# Shaping an antibody against a heptose bisphosphate phosphatase

A tryptophan lies among phenylalanines and a methionine on the target, D,D-heptose 1,7-bisphosphate phosphatase from an unclassified Oleiphilus. Beside this greasy patch runs a stretch rich in acidic residues. The binder is an antibody Fv. Every structure and outcome here is computed, and none has been confirmed by experiment.

Target sequence: MTTPTRKALLLDRDGVINVNHGYVHRQEDCDFVDGIFDLCKEAQRKSYAIIIVTNQSGIARKYYDEATFQSFTHWIESMFSKQGIRVQHTYHCPHHPKFSQPCTCRKPRPGMITKATRDFKLRLAESILVGDSSSDVSVARTAGVGKAVLFKDPNVHSAHRSRIFPELYLEKSKRFYKTRSLSSVTRLL

Starting binder: VH: QVQLVQSGAEVKKPGASVKVSCRASGYSYTGNFISWVRQAPGQGLEWMGWIHRKYGFTDYSQKLQGRVTMTTDTSTNTVYMELRTLQSDDTAVYYCARKVYTPIGDGGYREMLVWGQGTTVTVSS VL: DVVMTQSPLSLPVTLGQPASISCRSSQSLVEPSGESYLNWFQQGPGQSPRRLIYKASNRDSGVPDRFSGSGSGTDFTLKISRVEAEDVGVYYCMQSYQFPFTFGGGTKVEIK

This is the structural model for those sequences.
């Protein structure tokens, strides 16, 4: 008998799982972000469900279709599986306000997180969301996710290699954490 | 700049195996899949498969599945391709190749494919 | 597997003149964006292959602008606007649309 509520590590894909080369939808363009597998292994060891929540406006822009997205997603999930990590589900929003009909799923709107919560009976107050954009922080707060983390990869953003600030810190407003290291997020688990 | 340096030529008898190395010099955060391509004498190029240099994920061509193994040693930035149960038609030049993203000065990127120098493998009685 | 067919097999050319090489795939290489995952490679005598073109028409870094690629779907062309002595060698097309990636049989470019 499983518990009726479960905490989750909610992950953006582009910029958090894979380096954001712009509309990444093929295996050959997937570069995994340093520390993502180690973070997920530790989260799983501490009983977090691993769930991906991603805006995929490339579908609305017709850069790739649903079948292409699903094939790439299954490949990513397989690579996680080979690292001993079970991705419970990948939620995506295929929409964009300039290229498709309005929706409730595109971050910062909470539709994907709401659906994940229902599907997995998530205790969001004990959950963590990691994203690389303001929409990720916004959706975490409006959906009631306990901790929101804004990650900026120093290997892509050279300004974030500075050691003036702590590697992981709570932003002055106390609304979210900032980090330049995915491995440092393990301290929040 | 990324360069790929391969091990030297090899002569093998049928039934043996060969292990070719490909060492990356220079650092690149991106382009972590190393492809292996071979070329038999008088024939075109054949894609063999690829390996993720950091995590060791592989995909092999169906033709070679079961005979090829690719491995990685991150401490030396070297990947290896091993081909077993060699036959005379495995005589070829074996290449490794890697994609690199090159900035074009306006915030965009252009691709570049970097190749090793090739390793001649001769299989003869 | 996707079969790639090149023509001609041999192409004698005069220095300074244009050259054109055709490649046909057994299935469409086009994704919804309209981009085709077709690549062109050049291999000089005794040298490693060098990619010239990716996604049908984009030149790799450092490739001269006398090389251009065109075509979509199943029919593709590599053009050299003015052949130079260094352009001799064998040219291959390759699809990178789906596994396994497959090459054409090659076109040997020679100076007359």
């Amino acid at each position: 008998m499983t518990t009726p509520t479960r905490k989750a590590l909610l992950l953006d894909r582009d910029g958090v799982i894979n380096v954001n080369h712009g509309y990444v939808h093929r295996q050959e363009d997937c570069d995994f972000v340093d520390g993502i597998f180690d973070l997920c292994k530790e989260a799983q060891r501490k009983s977090y469900a691993i769930i991906i929540v991603t805006n995929q406006s490339g579908i609305a822009r017709k850069y790739y279709d649903e079948a292409t997205f699903q094939s790439f997603t299954h490949w990513i999930e397989s690579m996680f599986s080979k690292q001993g990590i079970r991705v419970q589900h990948t939620y995506h929003c295929p929409h964009h306000p300039k290229f498709s009909q309005p929706c409730t799923c595109r971050k910062p709107r909470p539709g994907m997180i709401t659906k994940a919560t229902r599907d997995f009976k998530l205790r969001l107050a004990e959950s963590i969301l990691v994203g690389d954009s303001s929409s990720d922080v916004s959706v975490a707060r409006t959906a009631g996710v306990g901790k929101a983390v804004l990650f900026k990869d120093p290997n892509v953003h050279s300004a974030h290699r500075s050691r003036i600030f702590p590697e992981l810190y709570l932003e002055k407003s106390k609304r979210f954490y900032k980090t330049r290291s995915l491995s440092s997020v393990t301290r929040l688990l | 700049q990324v360069q790929l340096v391969q091990s030297g030529a090899e002569v093998k008898k049928p039934g043996a195996s060969v292990k070719v190395s490909c060492r990356a010099s220079g650092y690149s955060y991106t382009g972590n899949f190393i492809s292996w391509v071979r070329q038999a004498p008088g024939q075109g190029l054949e894609w063999m498969g690829w390996i993720h240099r950091k995590y060791g994920f592989t995909d092999y061509s169906q033709k070679l599945q079961g005979r090829v193994t690719m491995t990685t040693d991150t401490s030396t930035n070297t990947v290896y391709m091993e081909l077993r149960t060699l036959q005379s038609d495995d005589t070829a030049v074996y290449y490794c190749a890697r994609k690199v993203y090159t900035p074009i000065g306006d915030g965009g990127y252009r691709e570049m494919l970097v190749w090793g120098q090739g390793t001649t493998v001769t299989v003869s009685s | 597997d996707v079969v790639m067919t090149q023509s001609p097999l041999s192409l004698p050319v005069t220095l300074g003149q244009p050259a054109s090489i055709s490649c046909r795939s057994s299935q469409s290489l086009v994704e919804p964006s309209g981009e085709s995952y077709l690549n062109w490679f050049q291999q000089g005598p005794g040298q490693s292959p060098r990619r010239l073109i990716y996604k049908a028409s984009n030149r790799d870094s450092g490739v001269p602008d006398r090389f251009s690629g065109s075509g979509s779907g199943t029919d593709f062309t590599l053009k050299i606007s003015r052949v130079e002595a260094e352009d001799v060698g064998v040219y291959y097309c390759m699809q990178s649309y789906q596994f396994p990636f497959t090459f054409g049989g090659g076109t040997k470019v020679e100076i007359k």

Binder residues carry HC (heavy chain) or LC (light chain), and unprefixed residues belong to the target. Numbering is sequential along each chain. Each round applies several swaps to the best design so far, called the template, so no swap is ever tested alone.

## Round 1: HC G31K + HC N32R + LC F99Y

In the first heavy-chain loop, HC Gly31 and HC Asn32 both hydrogen-bond to Asp31, while LC Phe99 grazes Gln27. The variant is predicted to underperform the template by a wide margin.

No reliable pose emerges. Positive charge looks suited to Asp31, but two long side chains may crowd a loop that binds through its backbone.

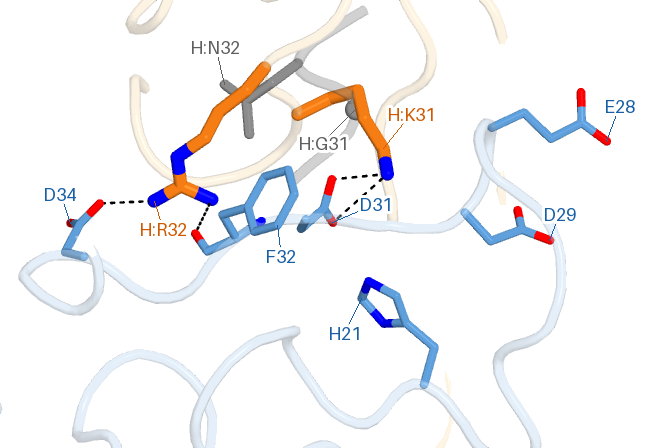
HC G31K + HC N32R near Asp29, Asp31 and Phe32, with old side chains gray, new ones orange and target residues blue. Only one of the repeated predictions is pictured each time, with dashes for its possible hydrogen bonds; only those that persist from model to model count as bonds in the text.

## Round 2: HC Y29Q + HC F33N + LC Y97D

HC Tyr29 lies against Val19, Asp34, Asp153 and Asn155, HC Phe33 rests on Trp75, and the LC Tyr97 backbone bonds to Arg26. Versus the template, the variant is expected to bind about equally well, and is set aside.

HC Gln29 gives up Asp153 but hydrogen-bonds to Asn155, HC Asn33 bonds to the backbone of Gln27 and Glu28, and LC Asp97 only brushes Arg26. New polar contacts may offset lost aromatic packing.

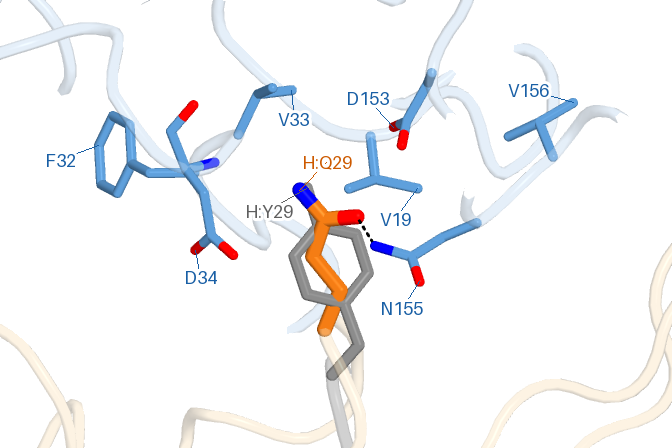
HC Y29Q near Val19, Asp34, Asp153 and Asn155.

## Round 3: HC F33R + HC H52F + LC F101R

HC Phe33 covers Trp75, while HC His52 and LC Phe101 just reach Phe32 and Glu28, respectively. Predicted binding against the template: stronger. All three swaps carry forward.

HC Arg33 bonds to the Gln27 backbone and lies along Glu28. HC Phe52 takes over Trp75 and also packs against Phe32. LC Arg101 forms a salt bridge with Glu28, despite sitting near Arg26. The likely advantage is a division of labor, with a ring on the greasy patch and arginines by the acid.

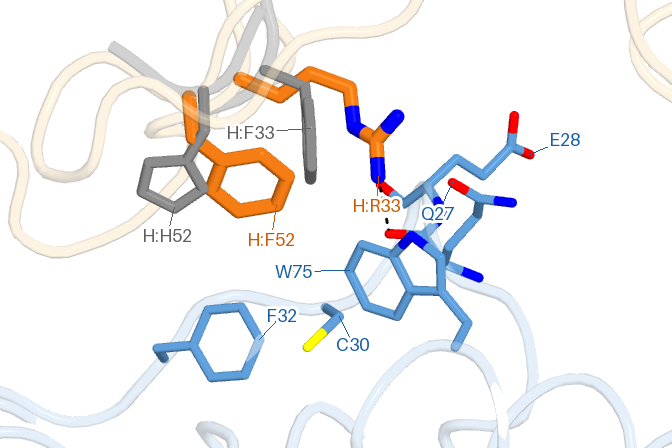
HC F33R + HC H52F near Gln27, Glu28, Phe32 and Trp75.

## Round 4: HC Y29E + LC Y97F

HC Tyr29 packs broadly and hydrogen-bonds to Asp153, whereas LC Tyr97 now only skims Arg26. Expected effect on affinity: essentially none, so the template stays.

HC Glu29 keeps just a glancing contact with Asn155, and LC Phe97 still skims Arg26. Either the HC Tyr29 contacts are worth little, or new hydrogen bonds from HC Asn32 and HC Tyr55 to the target backbone compensate.

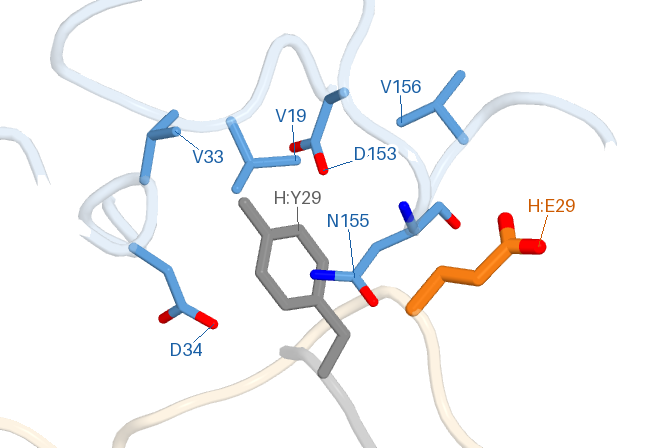
HC Y29E near Val19, Asp34, Asp153 and Asn155.

## Round 5: HC R33Y + LC F99R + LC R101F

HC Arg33 holds the Gln27 backbone, LC Phe99 leans on Gln27, and LC Arg101 pairs with Glu28. In the model, this variant underperforms the template.

HC Tyr33 keeps the backbone bond and reaches Trp75, which HC Phe52 loses. LC Arg99 takes over the Glu28 salt bridge, and LC Phe101 hardly engages. The new ring may compete with HC Phe52, and the acidic stretch faces one arginine fewer.

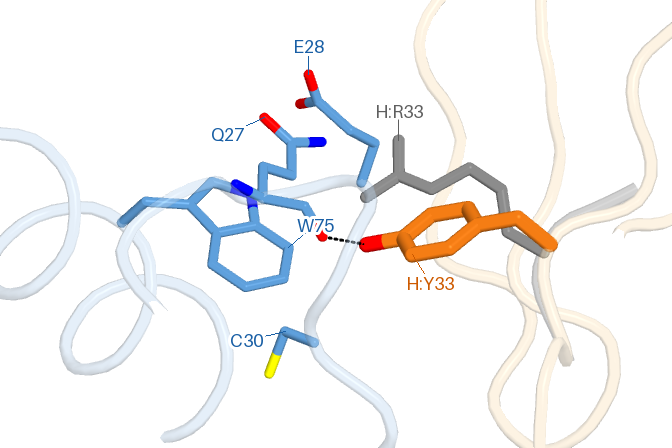
HC R33Y near Gln27, Glu28 and Trp75.

## Round 6: HC R33T + HC Y101D + LC Y37Q + LC S96F

HC Arg33 meets Gln27 and Glu28, and HC Tyr101 rests on His21 while bonding to Asp29. LC Tyr37 and the LC Ser96 backbone hold Arg26. Versus the template, predicted binding is far worse.

HC Thr33 and HC Asp101 make no lasting contact, and HC Lys99 trades Asp29 for Asp31. LC Gln37 bonds to Arg26, which LC Phe96 scarcely reaches. Shortened side chains and an acid introduced near Asp29 plausibly contribute.

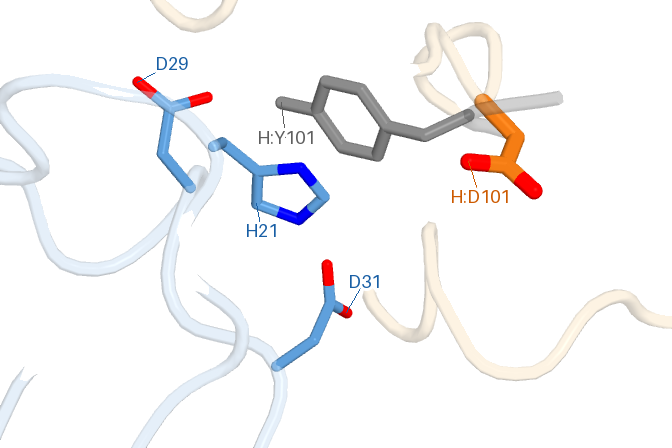
HC Y101D near His21, Asp29 and Asp31.

## Round 7: HC R33P + LC Y37S

HC Arg33 donates a hydrogen bond to the Gln27 backbone, and LC Tyr37 packs against Arg26. Modelled binding relative to the template: weaker.

HC Pro33 touches Glu28 but has no hydrogen-bond donor, and LC Ser37 is almost out of reach of Arg26. Either loss could loosen the grip on this stretch.

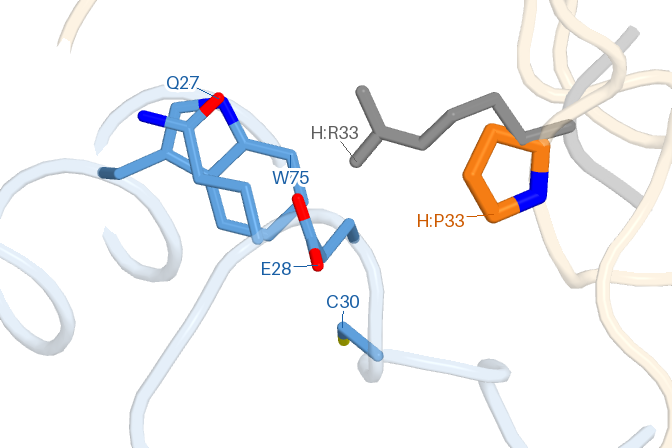
HC R33P near Gln27, Glu28 and Trp75.

## Round 8: HC Y55G + LC Y37F + LC S96R + LC F99I

HC Tyr55 covers Phe32 and Phe37, LC Tyr37 and LC Ser96 flank Arg26, and LC Phe99 contacts Gln27. Predicted effect on affinity: severely detrimental.

The model cannot place the binder with confidence. Stripping a ring from the greasy patch and putting an arginine beside Arg26 are both plausible causes.

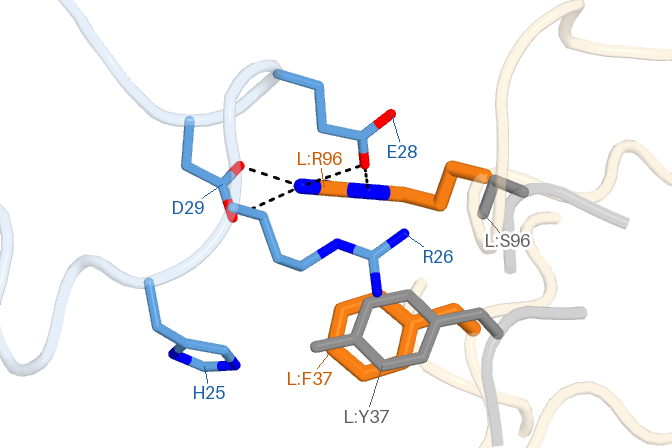
LC Y37F + LC S96R near His25, Arg26 and Glu28.

## Round 9: LC S96D + LC Y97L + LC R101F

In the third light-chain loop, LC Ser96 bonds to Arg26 through its backbone, LC Tyr97 grazes it, and LC Arg101 pairs with Glu28. The variant is predicted to perform like the template, which is kept.

LC Asp96 retains the backbone bond and adds a salt bridge to Arg26, LC Leu97 stays peripheral, and LC Phe101 packs against Glu28. One salt bridge seems to replace another.

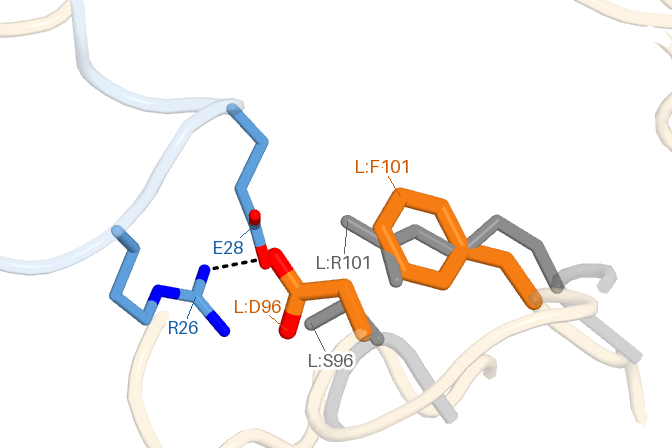
LC S96D + LC R101F near Arg26 and Glu28.

## Round 10: HC Y29S + HC G31S + HC L113I + LC D60A

HC Tyr29 spans Val19, Asp34, Asp153 and Asn155, and the HC Gly31 backbone bonds to Asp31. HC Leu113 and LC Asp60 have no stable contact. Versus the template, the variant is computed to bind better, and all four swaps are adopted.

HC Ser29 hydrogen-bonds to Asn155, HC Thr30 shifts onto Val19, and the loop largely releases Asp31. A smaller residue at HC 29 may let the loop reseat. HC Ile113 and LC Ala60 stay off the interface, so contacts cannot explain any part they play.

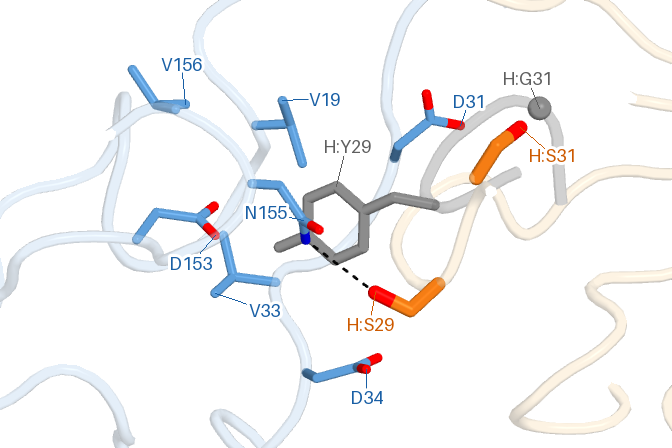
HC Y29S + HC G31S near Val19, Asp31, Asp34 and Asn155.

## Round 11: HC N32Y + LC P32I

HC Asn32 now only brushes Asp31, and LC Pro32 sits loosely by Lys62 and Asp65. Predicted binding compared with the template: stronger. Both swaps join the template.

LC Ile32 packs against Tyr64 and Asp65, and HC Tyr55 gains a hydrogen bond to Asp38. The branched side chain probably fills this edge better, although HC Tyr32, still marginal at Asp31, could help indirectly.

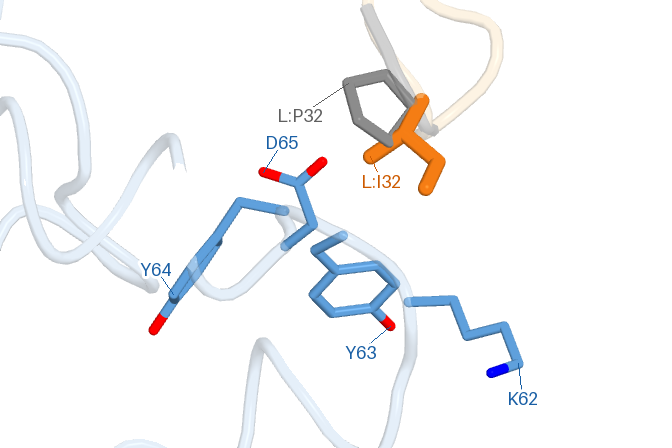
LC P32I near Lys62, Tyr63, Tyr64 and Asp65.

## Round 12: HC Y27N + HC T30G + HC W50P + HC Y109S

HC Thr30 rests on Val19 and HC Tyr109 on His21, while HC Tyr27 grazes Asn155 and HC Trp50 grazes Gln27. Expected effect on affinity: detrimental.

HC Asn27 and HC Pro50 lose touch, HC Gly30 leaves Val19, and HC Ser109 trades packing for a bond to the His21 backbone. Lost packing is a likely cause, and proline may also distort the strand supporting the second heavy-chain loop.

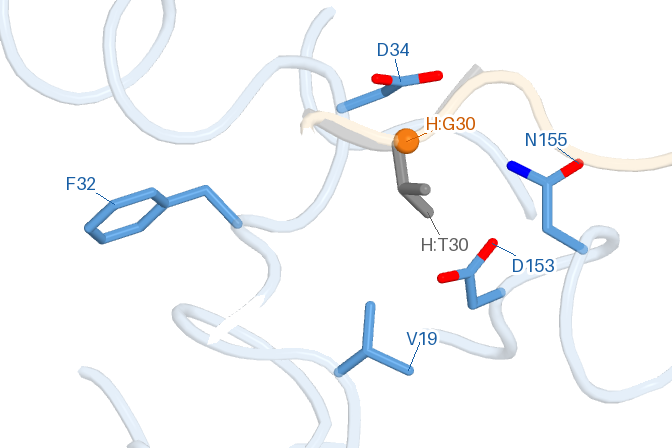
HC T30G near Val19, Phe32, Asp34 and Asn155.

## Round 13: HC S31A + HC R33S + LC Y37E

HC Ser31 now bonds backbone to backbone with Phe32, HC Arg33 grips the backbone of Gln27 and Glu28, and LC Tyr37 lies against Arg26. The variant falls far short of the template in the prediction.

No trustworthy pose results. As in rounds 6 and 7, HC Arg33 and LC Tyr37 disappear together, suggesting that at least one is an anchor. Offering Arg26 a glutamate does not rescue the combination.

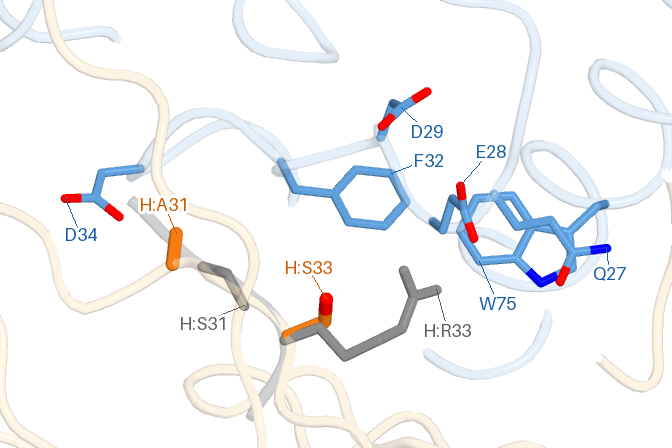
HC S31A + HC R33S near Gln27, Glu28, Phe32 and Trp75.

## Round 14: HC Y27D + HC S29H + HC S31H + HC Y109N

HC Tyr27 skims Asn155, HC Ser29 bonds to Asp34 and Asn155, HC Ser31 pairs with the Phe32 backbone, and HC Tyr109 covers His21. Versus the template, the variant is expected to bind much worse.

HC His29 keeps Asn155 but not Asp34, HC His31 presses on Val33 and Asp34, HC Asn109 bonds to the His21 backbone, and HC Asp27 makes no contact. HC Phe57 loses Phe32 and HC Tyr55 loses Asp38, so the histidines may be displacing the neighboring aromatic loop.

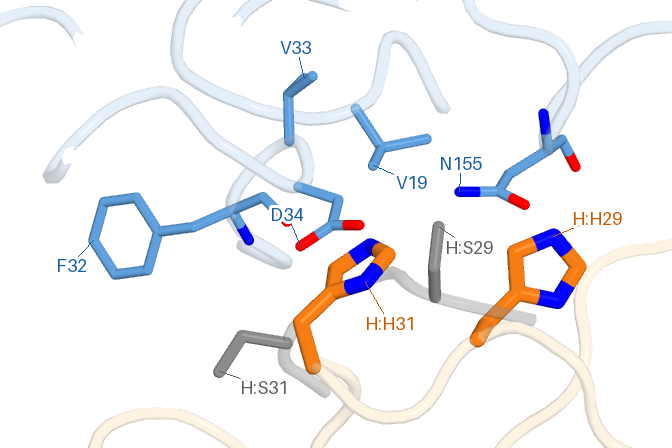
HC S29H + HC S31H near Phe32, Val33, Asp34 and Asn155.

## Round 15: HC F52Y + LC I32P + LC S96D

HC Phe52 sits on Phe32 and Trp75, LC Ile32 on Tyr64 and Asp65, and the LC Ser96 backbone bonds to Arg26. Computed binding against the template: far weaker.

HC Tyr52 bonds to the Cys30 backbone but leaves Trp75, and LC Pro32 gives up Tyr64. LC Asp96 pairs with Arg26 yet lies near Glu28, while HC Lys54 loses its Asp34 salt bridge. Both light-chain residues were tolerated in earlier backgrounds, which casts suspicion on the added hydroxyl without isolating it.

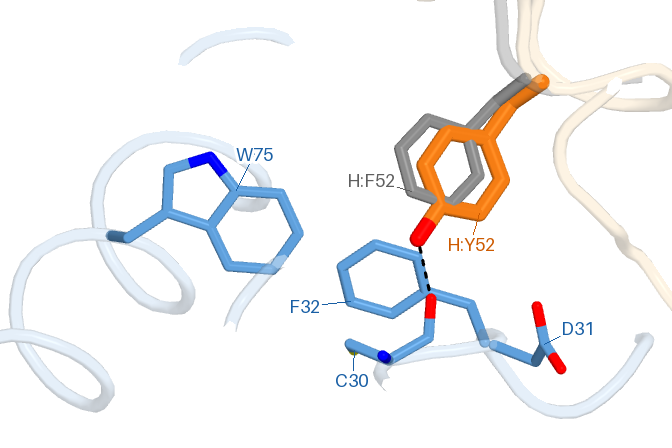
HC F52Y near Cys30, Phe32 and Trp75.

## Round 16: HC S28T + HC S31Y + HC F52I + LC Y97E

HC Ser28 brushes Asn155 and LC Tyr97 brushes Arg26. HC Ser31 bonds to the Phe32 backbone, and HC Phe52 bridges Phe32 and Trp75. Modelled effect on affinity: strongly detrimental.

HC Tyr31 exchanges the backbone bond for packing against Phe32, Asp34 and Phe37, and HC Ile52 keeps only Trp75. HC Thr28 has no stable contact, while LC Glu97 gains a salt bridge to Arg26. The new contacts apparently cannot make up for the weakened hold of HC 31 and HC 52 on their original partners.

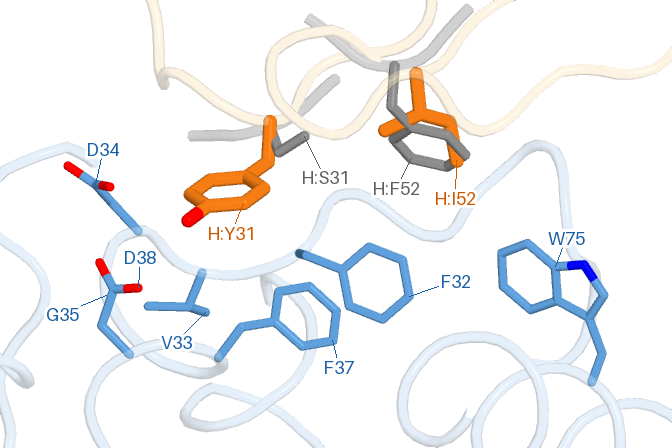
HC S31Y + HC F52I near Phe32, Asp34, Phe37 and Trp75.

## What this target wants

The best design is the round 11 template, which combines the swaps of rounds 3, 10 and 11. It is predicted to bind far better than the start, with a confidently modelled interface.

Final binder: VH: QVQLVQSGAEVKKPGASVKVSCRASGYSSTSYRISWVRQAPGQGLEWMGWIFRKYGFTDYSQKLQGRVTMTTDTSTNTVYMELRTLQSDDTAVYYCARKVYTPIGDGGYREMIVWGQGTTVTVSS VL: DVVMTQSPLSLPVTLGQPASISCRSSQSLVEISGESYLNWFQQGPGQSPRRLIYKASNRASGVPDRFSGSGSGTDFTLKISRVEAEDVGVYYCMQSYQFPRTFGGGTKVEIK

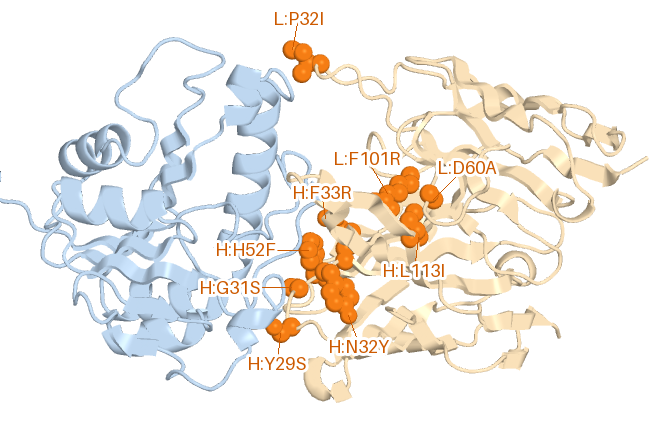
The final complex, with the target pale blue, the binder pale orange and side chains that differ from the start as orange spheres.

The predictions favor aromatic cover for the greasy patch: HC Phe52 on Phe32 and Trp75, with HC Tyr55 and HC Phe57 around Phe37. They favor positive residues along the acids, with HC Arg33 at the Gln27 and Glu28 backbone, HC Lys99 at Asp29 and HC Lys54 at Asp34. LC Arg101 suits Glu28, though it appears replaceable.

The favored design also keeps LC Tyr37 against Arg26, HC Tyr101 and HC Tyr109 on His21, a branched hydrophobic residue at LC 32, and serines at HC 29 and HC 31. HC 29 and LC 97 accept varied side chains.

With the caution that swaps always came in groups, the predictions argue against bulk at HC 31, tyrosine or isoleucine at HC 52, an acid at HC 101, and removing HC Arg33 and LC Tyr37 together. No variant that adds a salt bridge to Arg26 is predicted to improve binding.